Engineer: What surface does this antibody Fv cover on its target, a bacterial ferredoxin? The target sequence is MAYKIWVDREACIGAGTCVDIAPNVFALDDEDICVVLDPTGDSDQDILVASQDCPMQCIYLFNPNTDEQVYP

The starting heavy and light chains are VH: QVQLQQSGAELMNPGASVKISCKSTGYTSTLYYLEWVKQRPGHGLEWMGEILLASGNTNHNEKFKGKAIFTADASSNTAYMELSSLTSEDSAVYYCARSLSKKRSGLSYWGQGTLVTVSA VL: DVLMTQTPLSLPVSLGDQASISCRSSQTTQNLRGQNYLEWYLQKPGQSPKLLIYKASNRASGVPDRVSGSGSGTDFTLKISRVEAEDLGVYYCFQNFFGKPTFGGGTKLEIK

Analyst: It covers exposed strands and the acidic loops beside them. Numbering sequentially along each chain, the heavy chain lies over target Asp29 to Leu37, while the light chain meets target Trp6, Tyr60 and Phe62, along with Asp8, Glu10 and Asp67. All structures and binding outcomes here are computed, not measured.

Engineer: Does predicted binding get worse or better with light Q35T?

Analyst: Most likely neither. Light Gln35, in CDR-L1, only grazes target Glu10, and threonine makes no lasting contact. Light Tyr37 also slips off target Trp6, at no evident cost. The starting design remains the running best.

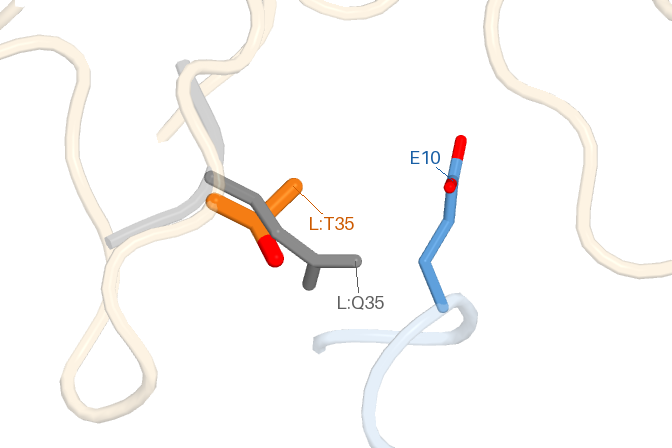
Light Q35T near target Glu10, with the old side chain gray, the new one orange and target residues blue. Each close-up shows one of several predicted models, with close polar atoms joined by dashes; the text follows the consensus of the predictions, so the two can differ.

Engineer: Judge light K100Y: does predicted binding drop?

Analyst: Yes, it drops. Light Lys100 in CDR-L3 forms a salt bridge with target Asp67, whereas tyrosine merely rests against it. Light Asp1 also ends up near that like charge, and light Phe98 loses target Tyr60 and Gln69. A few new contacts elsewhere do not compensate, suggesting that Asp67 needs a positive partner.

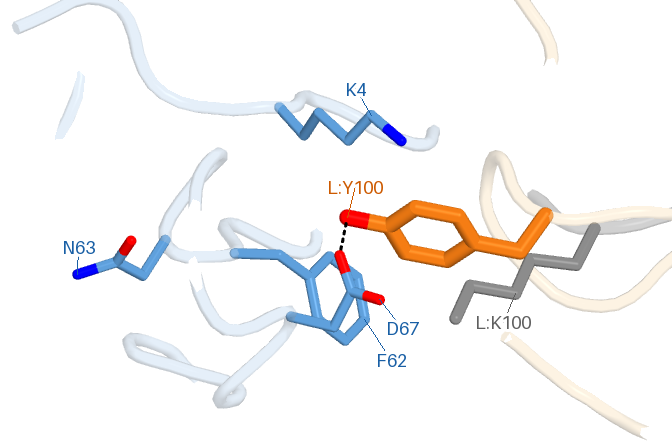
Light K100Y with target Lys4, Phe62, Asn63 and Asp67.

Engineer: What's the verdict on heavy K102I?

Analyst: Very unfavourable, with much weaker predicted binding. Heavy Lys102 in CDR-H3 hydrogen-bonds with target Glu31 and lies against Ile33. With isoleucine, no reliable binding arrangement emerges. A branched, greasy side chain may be a poor fit beside this acidic loop.

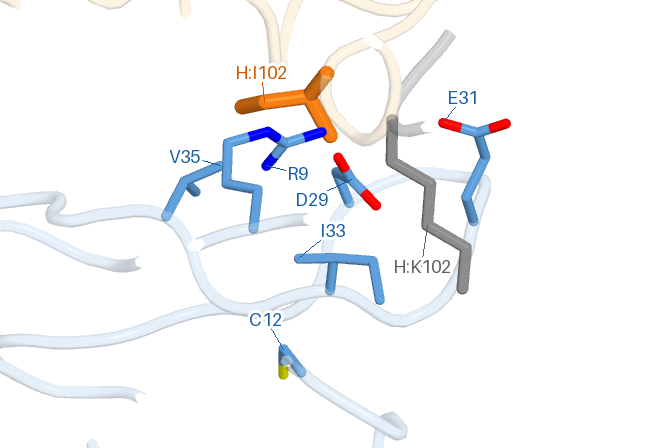
Heavy K102I laid onto the earlier design's pose, with target Arg9, Asp29, Glu31 and Ile33.

Engineer: Is heavy N57I expected to keep, gain or lose binding?

Analyst: It is likely to lose a great deal. Heavy Asn57 in CDR-H2 hydrogen-bonds to the backbone of target Val36 and touches Leu37. Isoleucine's side chain cannot make that bond, which may be why the complex becomes uncertain.

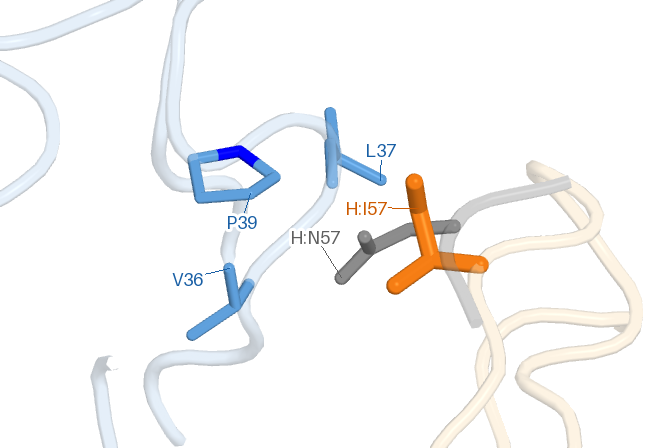
Heavy N57I with target Val36, Leu37 and Pro39.

Engineer: Is heavy Y33G + light N31Y a help, a hindrance or neither?

Analyst: A major hindrance, by the prediction. Heavy Tyr33 in CDR-H1 covers target Val35 and bonds to the Val36 backbone, while light Asn31 in CDR-L1 bonds to target Asp8. The variant has no dependable placement. Glycine removes a ring and tyrosine crowds a small polar site, so either could be responsible.

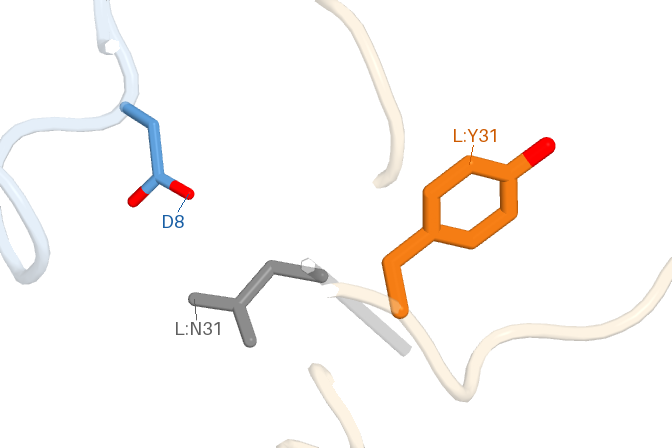
Light N31Y laid onto the earlier design's pose, with target Asp8.

Engineer: Where does heavy S55M land relative to the running best?

Analyst: Far below it in predicted binding. Heavy Ser55 in CDR-H2 sits against target Leu37 and hydrogen-bonds to its backbone. Methionine is longer and lacks the hydroxyl, plausibly spoiling a close fit, and no convincing complex results.

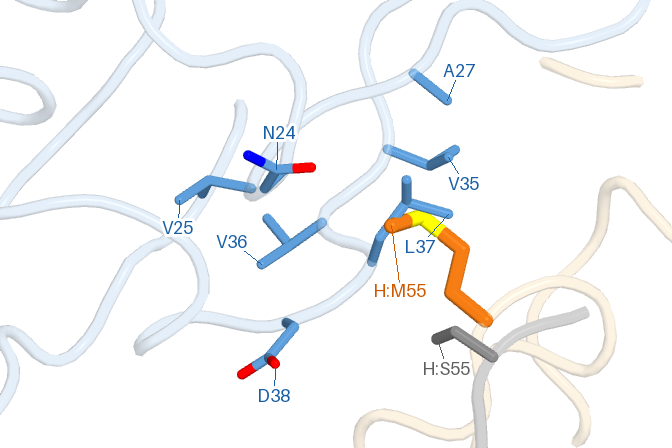
Heavy S55M laid onto the earlier design's pose, with target Val35, Val36, Leu37 and Asp38.

Engineer: Does binding get worse or better with light F97L?

Analyst: Better, most likely. Leucine keeps this CDR-L3 position's contact with target Trp6. Light Phe98 now reaches Trp6 too and light Leu32 meets target Tyr60, although Phe98 leaves target Gln69 and heavy Lys102 leaves target Ile33. The smaller side chain may let its neighbours settle around the aromatic patch. This becomes the running best.

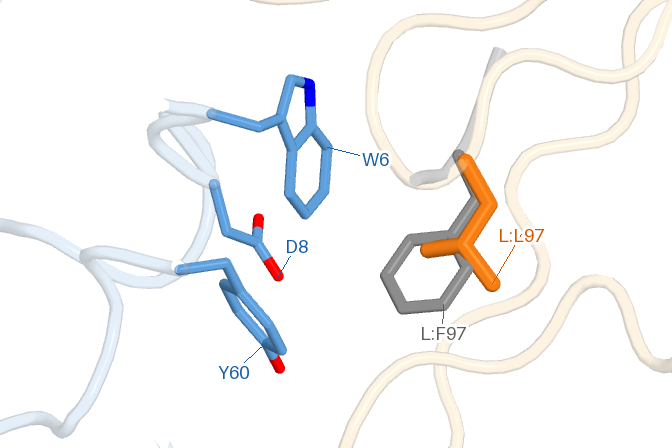
Light F97L with target Trp6, Asp8 and Tyr60.

Engineer: Judge light Y37H: does predicted binding drop?

Analyst: No, it climbs. Like tyrosine, histidine at this CDR-L1 position touches target Trp6 and Glu10 and hydrogen-bonds to Asp8. Light Gln35 gains a bond to the Glu10 backbone, while light Leu32 and heavy Lys102 each give up some packing. Perhaps the compact polar ring fits this acidic corner more easily. The mutation is carried forward.

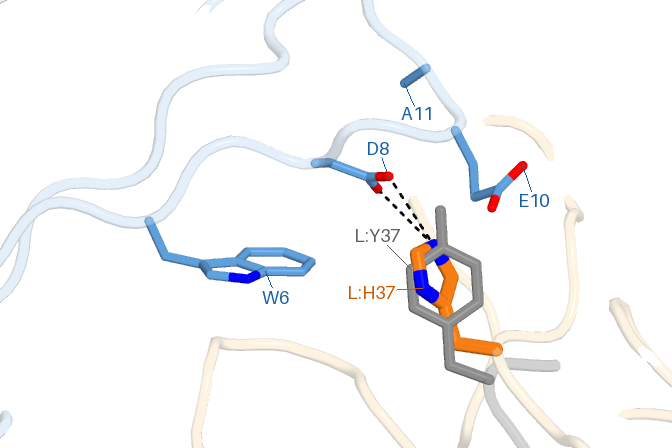
Light Y37H with target Trp6, Asp8, Glu10 and Ala11.

Engineer: What's the verdict on light Q35T + light N96D?

Analyst: Favourable: predicted binding improves, and both join the running best. Light Thr35 still touches target Glu10 but gives up the backbone bond, and light Asp96 in CDR-L3 only brushes target Trp6, as asparagine does. These contacts don't explain the gain. Q35T alone is neutral in the starting design, but its surroundings have changed, so neither mutation can take the credit.

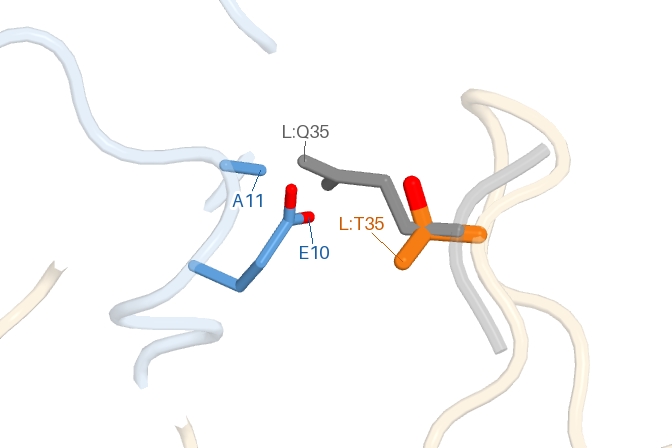
Light Q35T with target Glu10 and Ala11.

Engineer: Is light F98Y expected to keep, gain or lose binding?

Analyst: Likely to keep it. Either ring at this CDR-L3 position lies against target Trp6, Tyr60 and Phe62, and the added hydroxyl finds no new partner. Phenylalanine stays.

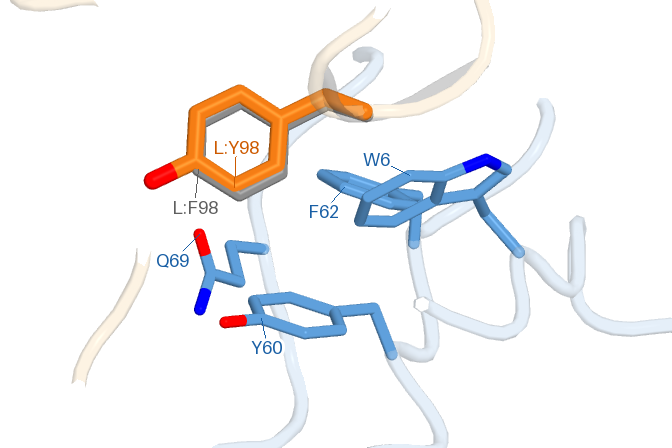
Light F98Y with target Trp6, Tyr60, Phe62 and Gln69.

Engineer: Does light L32D + light F98E help, hinder or do neither?

Analyst: It is predicted to hinder badly. Light Leu32 in CDR-L1 only skims the target, and aspartate there gains a hydrogen bond to target Tyr60; light Thr35 gains one to target Glu10. But light Glu98 loses Tyr60 and puts a charge against target Trp6 and Phe62. Losing the ring or adding acids against an acidic target could each outweigh the new bonds.

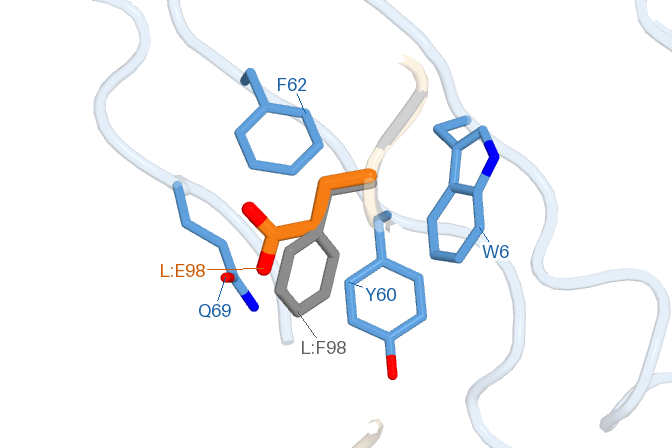
Light F98E with target Trp6, Tyr60, Phe62 and Gln69.

Engineer: Where does heavy K102Q land against the running best?

Analyst: On par in predicted binding, so lysine stays. Glutamine retains the main-chain bond to target Glu31 and the Ile33 contact, adds a hydrogen bond to Arg9 and touches Asp29. Set beside the isoleucine variant, this suggests that a flexible polar side chain matters more here than positive charge.

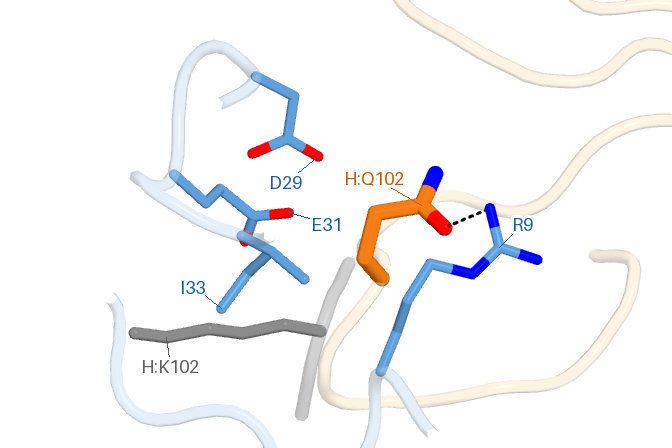
Heavy K102Q with target Arg9, Asp29, Glu31 and Ile33.

Engineer: Is binding worse or better with heavy L52G + light N31W?

Analyst: Much worse, most likely. Heavy Leu52 in CDR-H2 covers target Val35 and Leu37, and light Asn31 by now bonds to both target Asp8 and Glu10. The variant finds no trustworthy docking position. Lost hydrophobic cover and a bulky ring at a polar site are both plausible causes, and cannot be separated.

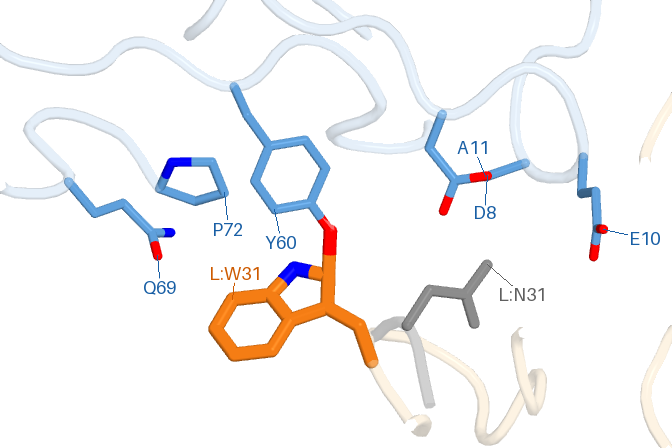
Light N31W with target Asp8, Glu10, Ala11 and Tyr60.

Engineer: Judge heavy N57R: does predicted binding drop?

Analyst: Yes, steeply. Arginine reaches target Pro39 but abandons the Val36 backbone bond and the Leu37 contact. With isoleucine also faring badly, the site appears to need asparagine's short reach and hydrogen bonding together.

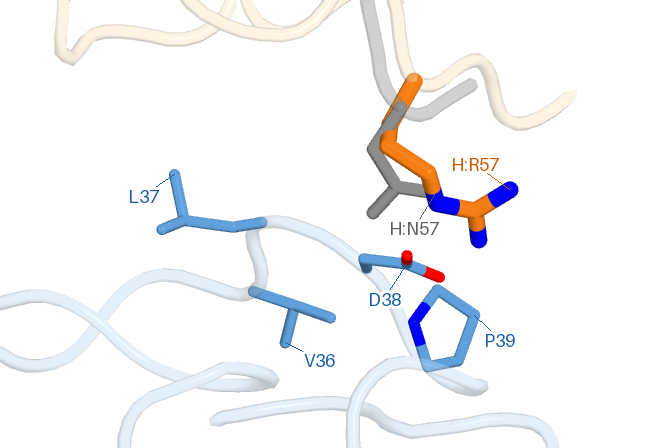
Heavy N57R with target Val36, Leu37, Asp38 and Pro39.

Engineer: What's the verdict on light D96G + light L97E?

Analyst: Strongly unfavourable, with far weaker predicted binding. Light Glu97 hydrogen-bonds to target Trp6 but sits close to Asp8, a like charge, and light Phe98 loses target Phe62. Light Gly96 remains marginal to the interface. Repulsion is a plausible cause, though glycine may also loosen the loop.

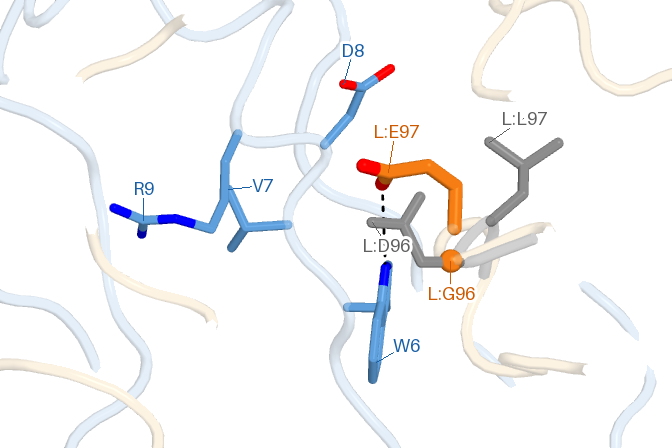
Light D96G + light L97E with target Trp6, Val7, Asp8 and Arg9.

Engineer: Is light T35S expected to keep, gain or lose binding?

Analyst: Likely to keep it. Serine makes only faint contact with target Glu10, while light Arg33 trades its touch on target Ala11 for a bond to the Met56 backbone. The position seems tolerant, and threonine stays.

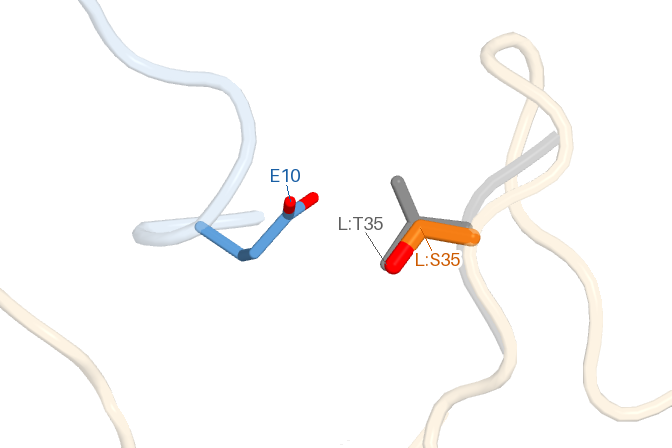
Light T35S with target Glu10.

Engineer: Which design is best overall?

Analyst: The one carrying light Q35T + Y37H + N96D + F97L, with the heavy chain unchanged. It is predicted to bind far better than the start, with a confidently modelled interface. Its sequences are VH: QVQLQQSGAELMNPGASVKISCKSTGYTSTLYYLEWVKQRPGHGLEWMGEILLASGNTNHNEKFKGKAIFTADASSNTAYMELSSLTSEDSAVYYCARSLSKKRSGLSYWGQGTLVTVSA VL: DVLMTQTPLSLPVSLGDQASISCRSSQTTQNLRGTNHLEWYLQKPGQSPKLLIYKASNRASGVPDRVSGSGSGTDFTLKISRVEAEDLGVYYCFQDLFGKPTFGGGTKLEIK

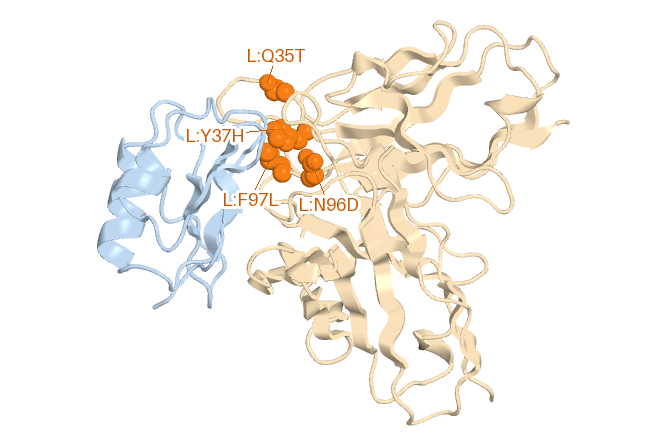
The final complex, with the target pale blue, the binder pale orange and side chains that differ from the start as orange spheres.

Engineer: What does this target want from a binder?

Analyst: Along target Val35 to Leu37, the predictions favour short hydrogen-bonding side chains at heavy Ser55 and Asn57. Heavy Tyr33 and Leu52 supply hydrophobic cover there, though neither is tested alone. Heavy position 102 suits a flexible polar residue, lysine or glutamine.

Around target Trp6, Tyr60 and Phe62, they favour leucine at light 97 and an aromatic ring at light 98. The target's acids suit polar or positive partners: light His37 and Asn31 at Asp8, light Lys55 at Glu10, and light Lys100 at Asp67.

The predictions argue against replacing those short backbone-binding residues with long or greasy ones, or removing the Asp67 salt bridge. With less certainty, because the mutations come in pairs, they also discourage acids on the aromatic patch, bulky rings at light 31, and glycine in place of the heavy chain's hydrophobic cover.